A binder for this site on a polyketide cyclase from Rhizobiaceae has to satisfy two kinds of chemistry at once. Aromatic rings, methionines and prolines offer nonpolar surface to cover, while nearby acidic and amide side chains need polar partners or continued access to water.

Target sequence: MTAKYQLQIVREFDVAAEKLFKVWTTPERYGEWFCPLPWKVTEARMDLRAGGSSMIVMEGPNGERFENPGIYLEVIPNKKLVFTDAYTSAWVPSEKPFMTGIIEFEDLGNGRSRYTATALHWSEEDMETHKQMGFEEGWGVVAGQMADIAKTF

Starting minibinder, 71 residues: MAEKIIKKLDEIIELAKKDPKAALLKLFKYLNKQKKKGLLDMDNPKIQQRISEVLNLASDYSHWFIGYDWS

Computed backbone of the complex, before any changes:
Amino acid sequence: MTAKYQLQIVREFDVAAEKLFKVWTTPERYGEWFCPLPWKVTEARMDLRAGGSSMIVMEGPNGERFENPGIYLEVIPNKKLVFTDAYTSAWVPSEKPFMTGIIEFEDLGNGRSRYTATALHWSEEDMETHKQMGFEEGWGVVAGQMADIAKTF
Amino acid sequence: MAEKIIKKLDEIIELAKKDPKAALLKLFKYLNKQKKKGLLDMDNPKIQQRISEVLNLASDYSHWFIGYDWS
């Protein structure tokens, strides 16, 4: 099954797949990697199970503060995370969903991994908007920051 | 000069009052264009203030901001 409106990056890293997964599942470290600087995650909560809720709070250099609730759809230890902002806790539908994210971690052996991050959108317009806003550049920077954190584990 | 950028950002602020999603697209495209030209001073408080105002007006779309390369 191939999604019509997806964007994706693929990267290989000299760090084990389970360490990349650990970065994604360590909420207290999100402020170190999850946003390109100078923006920062200041609060991260996650219930890492299918149907579990998530909350990411992002703050900017001029006192901006934005809450980003969502849920996890799939959690496979060391291999896969699927999350969406189409719902919040208790299966409450969001009024303005943006995307479903699919993060895949593949063990390549010898302490190496392949990281695949996919964004699925509801429309071509949303996908094109996300692409024009700099999806590949931004998600690529974040992936590099993630890998730097993973190497410290 | 910062004056041209400030004028454009003021226009985007007015758009954000009517169509916050369209304003975000225009904001990010404009900022990316100015960064590529070497014309964007992100330390300029008048620029920072106006960017912040667009984002606040478009706060319902905050999940779009997370992956943007602000550097």

All structures and binding effects described here are computed, not measured. Each variant is made from the current lead, the best design so far, and compared with it. Mutations are always in the binder.

## Variant 1

What happens when Phe65 to Val and Gly67 to Val are combined in helix 4?

Prediction: The pair is harmless, and the starting design stays the lead. Val65 keeps the ring's contact with target Phe66 and trades target Met58 for Trp39 and Met133. Val67 rests against target Trp139, which glycine only grazes. Bulk added at one position may offset bulk lost at the other.

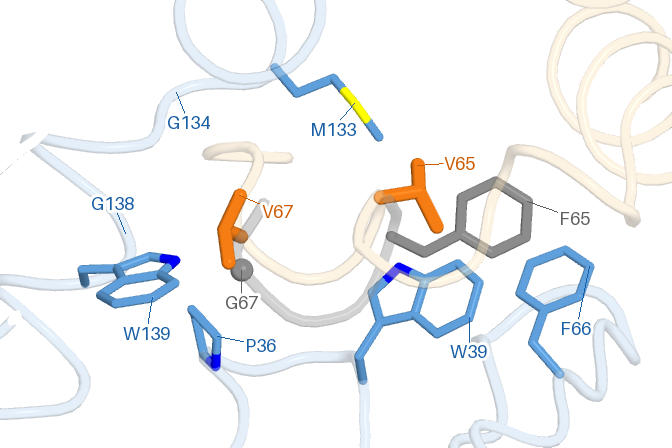
Phe65 to Val and Gly67 to Val, with old side chains gray, new ones orange, and target residues including Trp39, Phe66 and Trp139 blue. These views use one predicted model apiece and draw its polar contacts as dashes; the text counts only contacts that most of the models share.

## Variant 2

How does the binder fare with Trp64 to Gly in helix 4 and Trp70 to Phe in the terminal loop?

Prediction: It ranks about the same, so the lead is unchanged. Gly64 gives up packing against target Phe98, Asp126, Thr129 and Met133, and Phe70 lets go of target Pro38 and Trp39. The binder shifts, however, and helix 2 gains contacts with target Glu128 and Gln132, which may compensate.

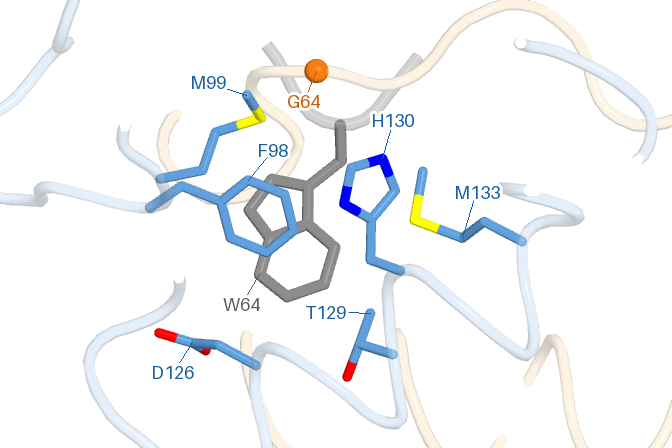
Trp64 to Gly, with target Phe98, Asp126, Thr129, His130 and Met133.

## Variant 3

What follows from Leu25 to Met in helix 2 together with Trp64 to Phe?

Prediction: This variant probably ranks lower and is set aside. In the lead, Leu25 and Trp64 both lie against target Thr129. The replacements remain nonpolar, but the variant cannot be placed reliably, so its contacts offer no explanation.

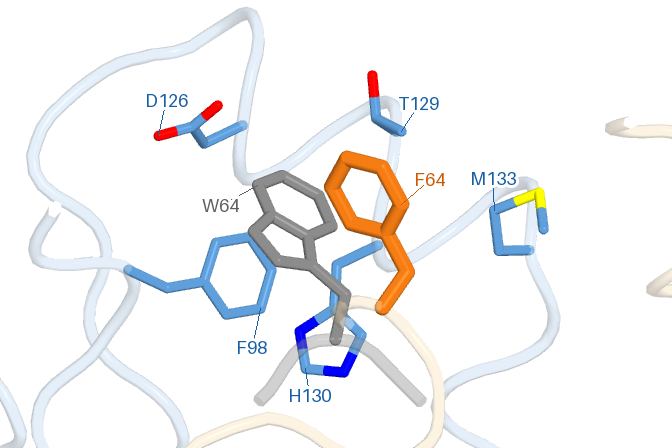
Trp64 to Phe, with target Phe98, Asp126, Thr129 and Met133.

## Variant 4

What is the effect of Ser62 to His, just before helix 4, plus Gly67 to Tyr?

Prediction: The ranking hardly moves, and neither mutation is kept. His62 preserves serine's hydrogen bond to target Asn68. Tyr67 reaches target Pro36, Trp139 and Val142 and hydrogen bonds to the backbone of target Phe34. Losses elsewhere, including the bond from binder Ser52 to target Glu64, may cancel these gains.

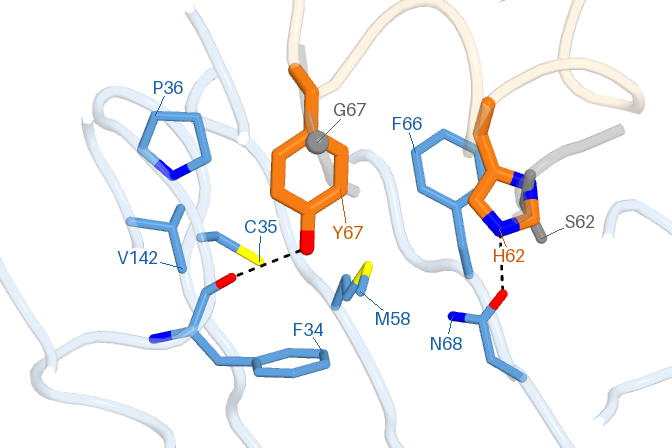
Ser62 to His and Gly67 to Tyr, with target Phe34, Pro36, Phe66 and Asn68.

## Variant 5

What if Trp64 to Gly is paired with Gly67 to Tyr?

Prediction: The pair is predicted to boost binding, and this becomes the current lead. Tyr67 sets its ring among target Cys35, Pro36, Gly138, Trp139 and Val142 and again bonds to the target Phe34 backbone. Tyrosine suits such a nonpolar patch with a polar anchor. Gly64 makes little contact, and the binder shifts, letting its Asn32 hydrogen bond to target Gln132.

Each mutation has already appeared in a neutral pair, so neither earns the credit alone. Removing the bulky tryptophan may let the tyrosine settle more favorably.

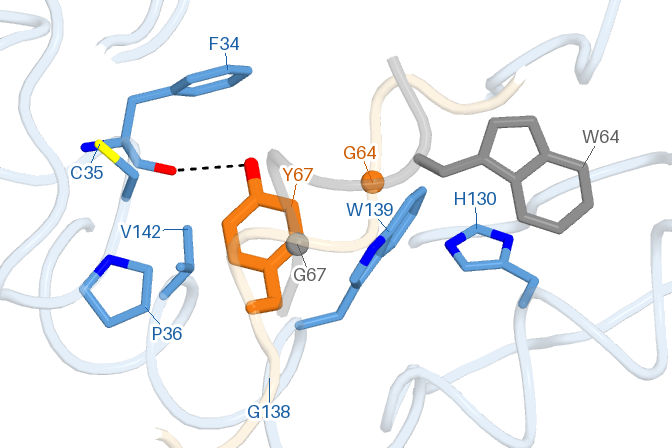
Trp64 to Gly and Gly67 to Tyr, with target Phe34, Pro36, His130, Trp139 and Val142.

## Variant 6

How does Leu55 to Trp, in helix 3, compare?

Prediction: It ranks far lower and is dropped. Leu55 sits against target Trp39 and Phe66. No dependable placement emerges for the variant, but the much larger indole ring may not fit beside those aromatics.

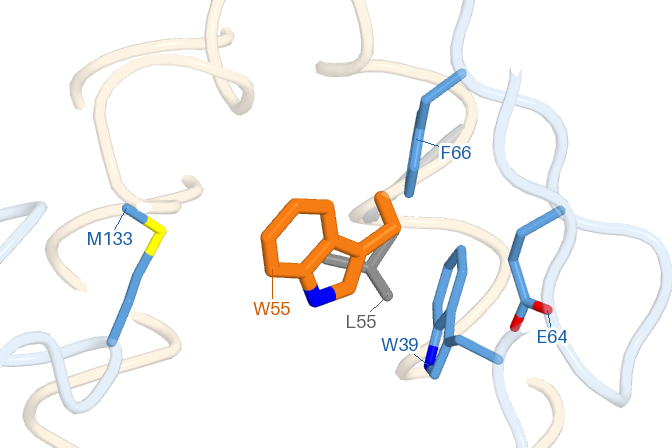
Leu55 to Trp, overlaid on the lead's pose, with target Trp39, Glu64 and Phe66.

## Variant 7

What does Asn32 to Phe do in helix 2?

Prediction: It is expected to diminish binding sharply, so Asn32 stays. Asparagine hydrogen bonds to both the backbone and the side chain of target Gln132. A phenyl ring cannot replace those bonds, a plausible cause, although the variant's own pose is uncertain.

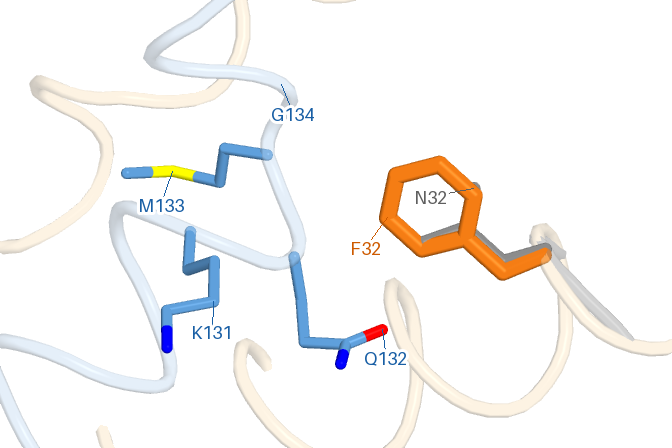
Asn32 to Phe, overlaid on the lead's pose, with target Lys131, Gln132 and Met133.

## Variant 8

How does the design respond to Ser59 to Ala in helix 3?

Prediction: The mutation is very harmful and is not kept. Ser59 touches target Phe66, and alanine removes only its hydroxyl. The variant has no reliable pose, and that contact alone does not explain so large a drop.

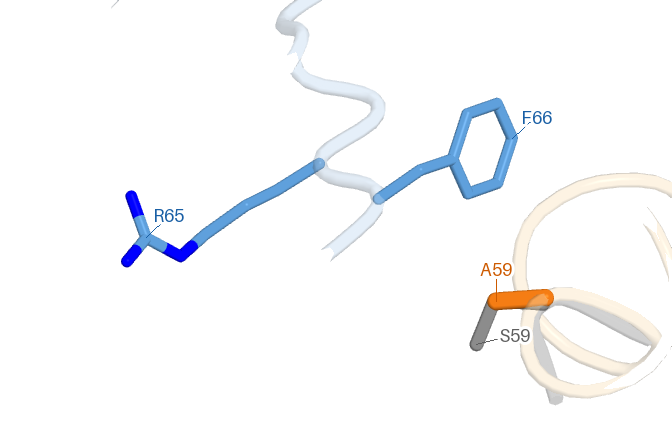
Ser59 to Ala, overlaid on the lead's pose, with target Arg65 and Phe66.

## Variant 9

What comes of His63 to Gly in helix 4?

Prediction: The change is harmless, and the lead stands. His63 hydrogen bonds to target Asp85, whereas glycine only skims the surface there. The bond apparently adds little, perhaps because water can serve the same groups.

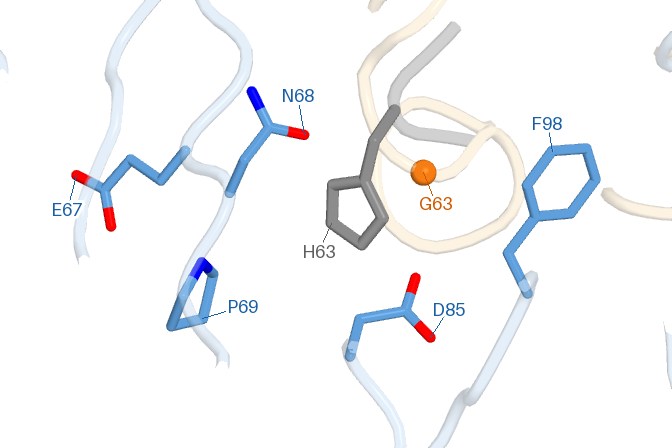
His63 to Gly, with target Asn68, Asp85 and Phe98.

## Variant 10

Where does a variant with Gln48 to Arg in helix 3 and Trp70 to Asp rank?

Prediction: It ranks lower and is discarded. Position 48 only brushes target Asn62 with either side chain. Asp70 loses tryptophan's contact with target Trp39, and a small carboxylate is a poor substitute for an aromatic face. That is a likely cost, though the mutations are not separated.

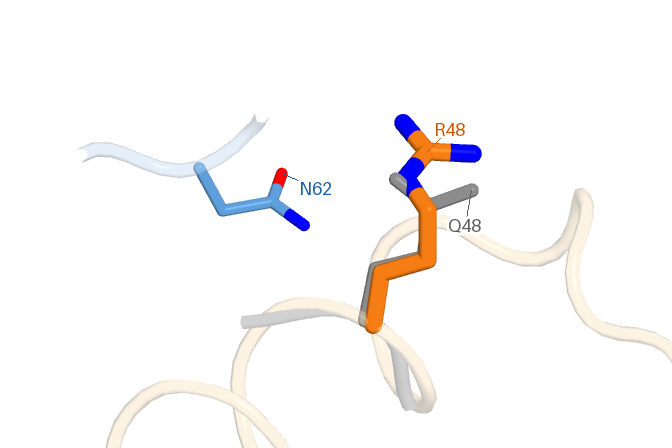
Gln48 to Arg, with target Asn62.

## Variant 11

What is the result of His63 to Arg?

Prediction: Arginine is predicted to be helpful and joins the current lead. It gives up the bond to target Asp85, instead lying along target Phe66 and hydrogen bonding to target Asn68. Binder Leu24 and Tyr61 also gain contacts, while Leu55 loosens. Since glycine is neutral here, the benefit probably comes from what arginine adds: a long chain for packing and a polar tip.

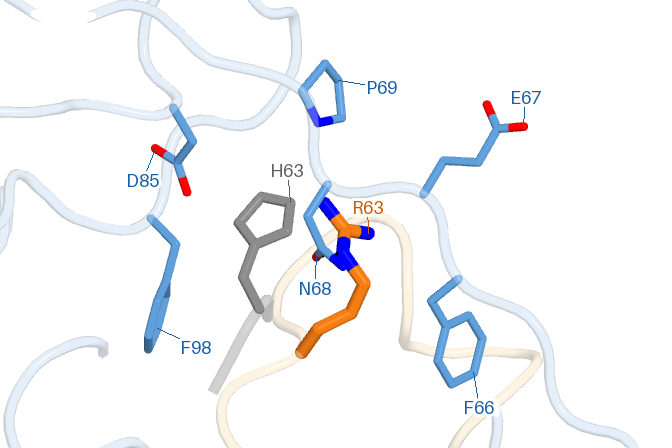
His63 to Arg, with target Phe66, Asn68 and Asp85.

## Variant 12

What happens with Lys21 to Tyr in helix 2 and Tyr61 to Leu in helix 3?

Prediction: Together they rank far lower, and the lead holds. Lys21 forms a salt bridge with target Asp126, while Tyr61 hydrogen bonds to the same acid and leans on target Phe98. The variant cannot be positioned with confidence, but losing both the charge and that hydroxyl could leave the acid poorly partnered.

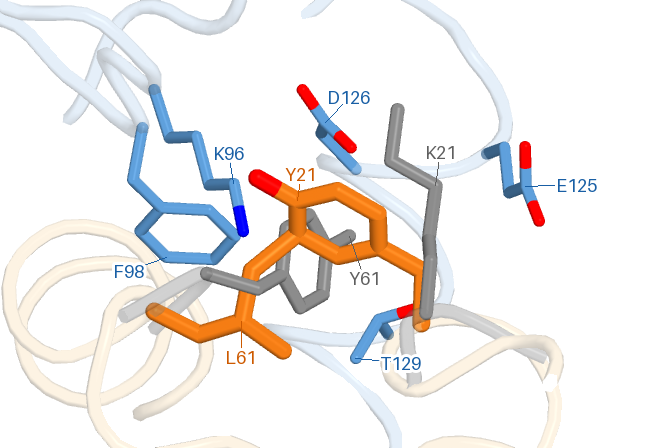
Lys21 to Tyr and Tyr61 to Leu, overlaid on the lead's pose, with target Phe98, Glu125 and Asp126.

## Variant 13

How do Ser62 to Leu and Tyr67 to Asn affect the design?

Prediction: They diminish modelled binding and are left behind. Leu62 loses serine's contact with target Phe98. Asn67 abandons tyrosine's site around target Phe34, Pro36 and Trp139, meeting target Phe66 as the binder adopts a different pose. Asparagine may be too short and polar for that site, though Leu62 could also contribute.

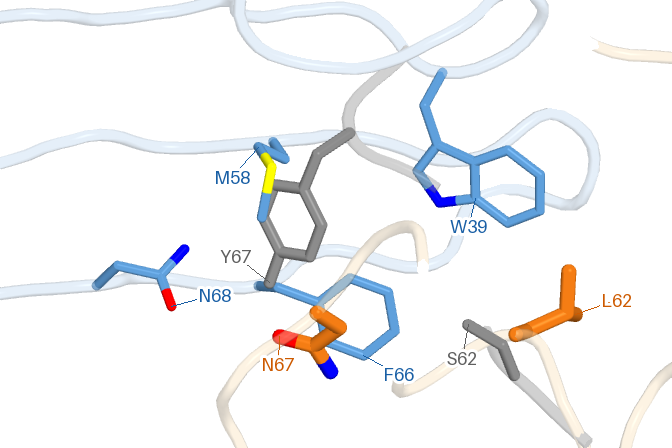
Ser62 to Leu and Tyr67 to Asn, the old binder overlaid on the new pose, with target Trp39, Met58, Phe66 and Asn68.

## Variant 14

What if helix 3 carries both Leu55 to Trp and Ser59 to Gly?

Prediction: The combination is strongly harmful and is rejected. Trp55 reaches target Phe66, which Leu55 now only grazes, but Gly59 nearly loses it. The bond from binder Ser52 to target Glu64 also disappears. Tryptophan's bulk and glycine's tendency to loosen helices are both possible causes.

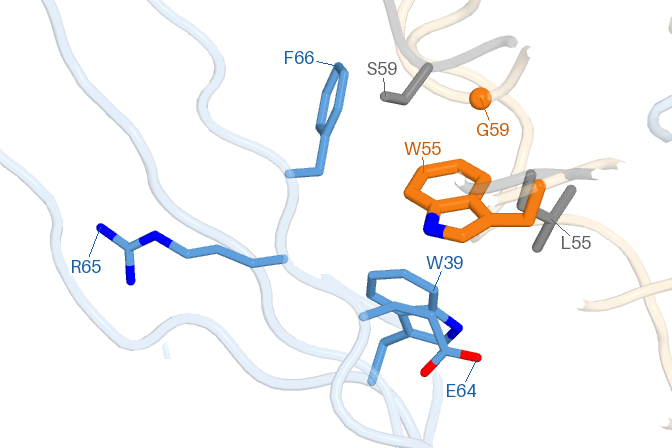
Leu55 to Trp and Ser59 to Gly, with target Trp39, Glu64 and Phe66.

## Variant 15

What is the effect of Lys21 to Asp?

Prediction: The variant ranks far lower, so lysine remains. Lys21 lies against target Glu125 and pairs with target Asp126. Aspartate makes no lasting contact, and the binder takes a different pose. Reversing the charge probably turns attraction to this acidic patch into repulsion.

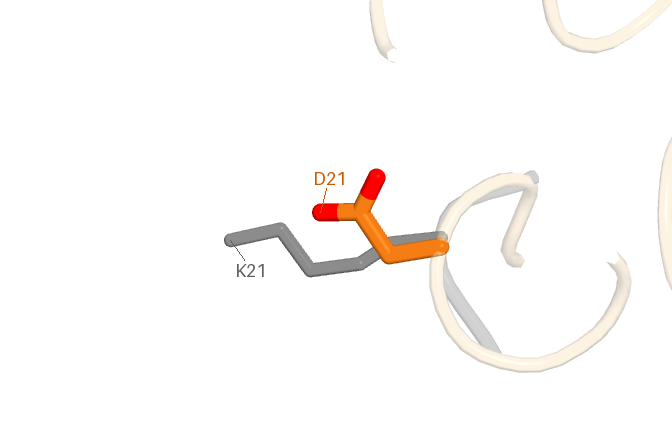
Lys21 to Asp, the old binder overlaid on the new pose, with no target residue close enough to draw.

## Variant 16

How does Leu25 to His fare alongside Tyr68 to Trp in the terminal loop?

Prediction: This variant ranks higher and becomes the current lead. His25 keeps leucine's contacts with target Glu128 and Thr129, loses target Gln132, and adds a hydrogen bond to the threonine. Trp68 covers target Met133, as tyrosine does, and gains a backbone-to-backbone hydrogen bond with it. Binder Leu55 and Trp70 also regain target Trp39. Either mutation may help by adding a polar bond while preserving packing.

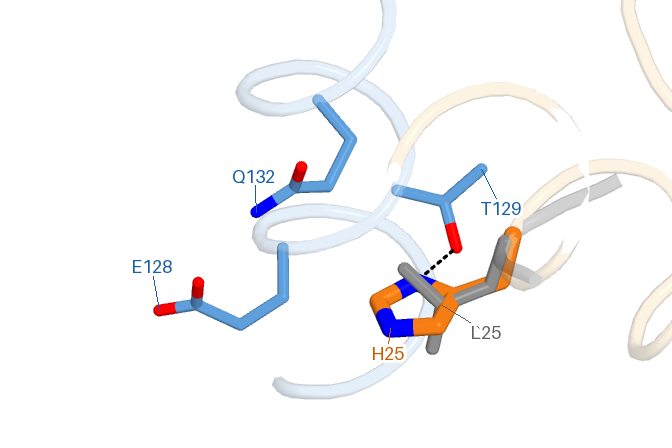
Leu25 to His, with target Glu128, Thr129 and Gln132.

## Variant 17

What follows from Phe65 to Met with Trp70 to Phe?

Prediction: Computed binding is greatly diminished, and the lead is retained. Phe65 nestles among target Trp39, Phe66 and Met133, whereas Met65 meets target Phe98 and Met99. Phe70 keeps target Trp39 but loses target Pro38. Weaker packing around that tryptophan may be responsible, yet Val65 and Phe70 each appear in earlier neutral pairs, so context seems to matter.

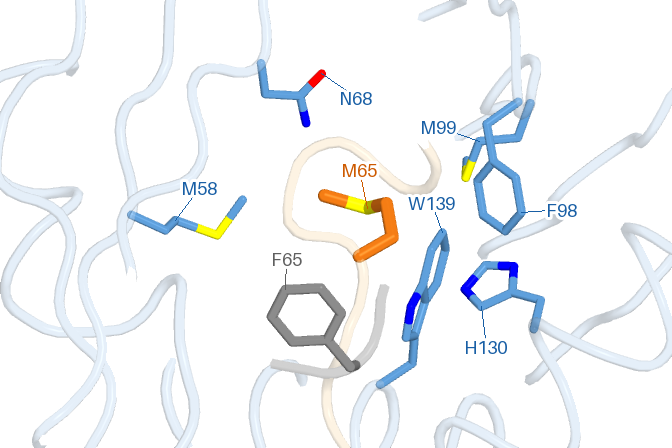
Phe65 to Met, the old binder overlaid on the new pose, with target Met58, Phe98 and Met99.

## Variant 18

What do Lys21 to Arg and Phe28 to Ala do together in helix 2?

Prediction: They are very harmful, and neither is adopted. Arg21 keeps the salt bridges to target Glu125 and Asp126 and adds a hydrogen bond to target Ser123. Ala28 still touches target Gln132 and Met133, but the binder shifts, and its Tyr61 and Ser62 lose target Phe98. With the charge preserved, the missing ring is the likelier cause, though it is not tested alone.

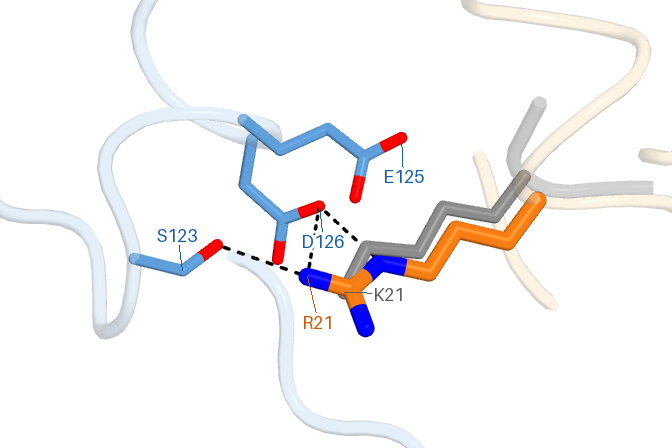
Lys21 to Arg, with target Ser123, Glu125 and Asp126.

## Variant 19

Where does Asn56 to Met, in helix 3, leave the design?

Prediction: It ranks far lower, and asparagine is kept. Asn56 has only glancing contact with target Glu64 and Phe66, and the variant's placement is unresolved. The contacts do not account for this result.

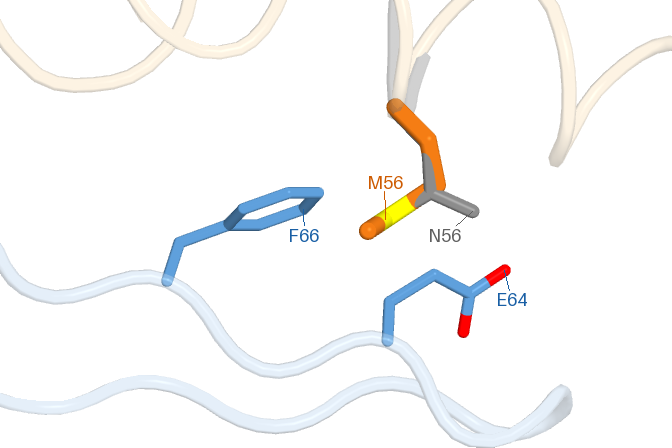
Asn56 to Met, overlaid on the lead's pose, with target Glu64 and Phe66.

## What the target wants

The best design overall is variant 16, which ranks far higher than the start and has a confidently predicted interface. It carries Leu25 to His, His63 to Arg, Trp64 to Gly, Gly67 to Tyr and Tyr68 to Trp.

Final sequence: MAEKIIKKLDEIIELAKKDPKAALHKLFKYLNKQKKKGLLDMDNPKIQQRISEVLNLASDYSRGFIYWDWS

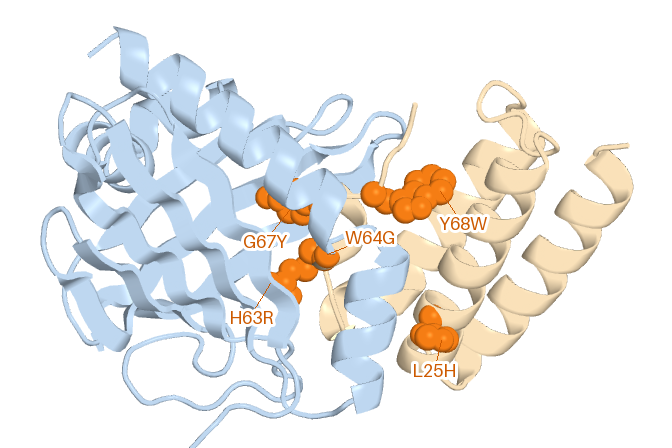
The whole final complex, with the target pale blue, the binder pale orange, and side chains that differ from the start as orange spheres.

The predictions favor a binder that covers the target's nonpolar surface with rings from helix 4 and the terminal loop. Binder Tyr67, paired with glycine at 64, spans target Pro36, Trp139 and Val142 and bonds to the target backbone. Binder Phe65, Ile66 and Trp70 gather around target Trp39, while binder Trp68 and, from helix 2, Phe28 cover target Met133.

Around this core, they favor matched polar partners: a positive charge at binder position 21 for target Glu125 and Asp126, and hydrogen bonds from binder His25, Asn32, Tyr61 and Arg63 to target Thr129, Gln132, Asp126 and Asn68, respectively. Single mutations support the choices at 21, 32 and 63, while those at 25 and 61 rest on paired changes.

In the binder, the predictions argue against an acid at 21, a phenyl ring at 32 and tryptophan at 55 and, less directly, against giving up the rings at 28, 67 and 70. They also favor keeping Asn56 and Ser59, where the substitutions tried are costly even though the contacts look modest.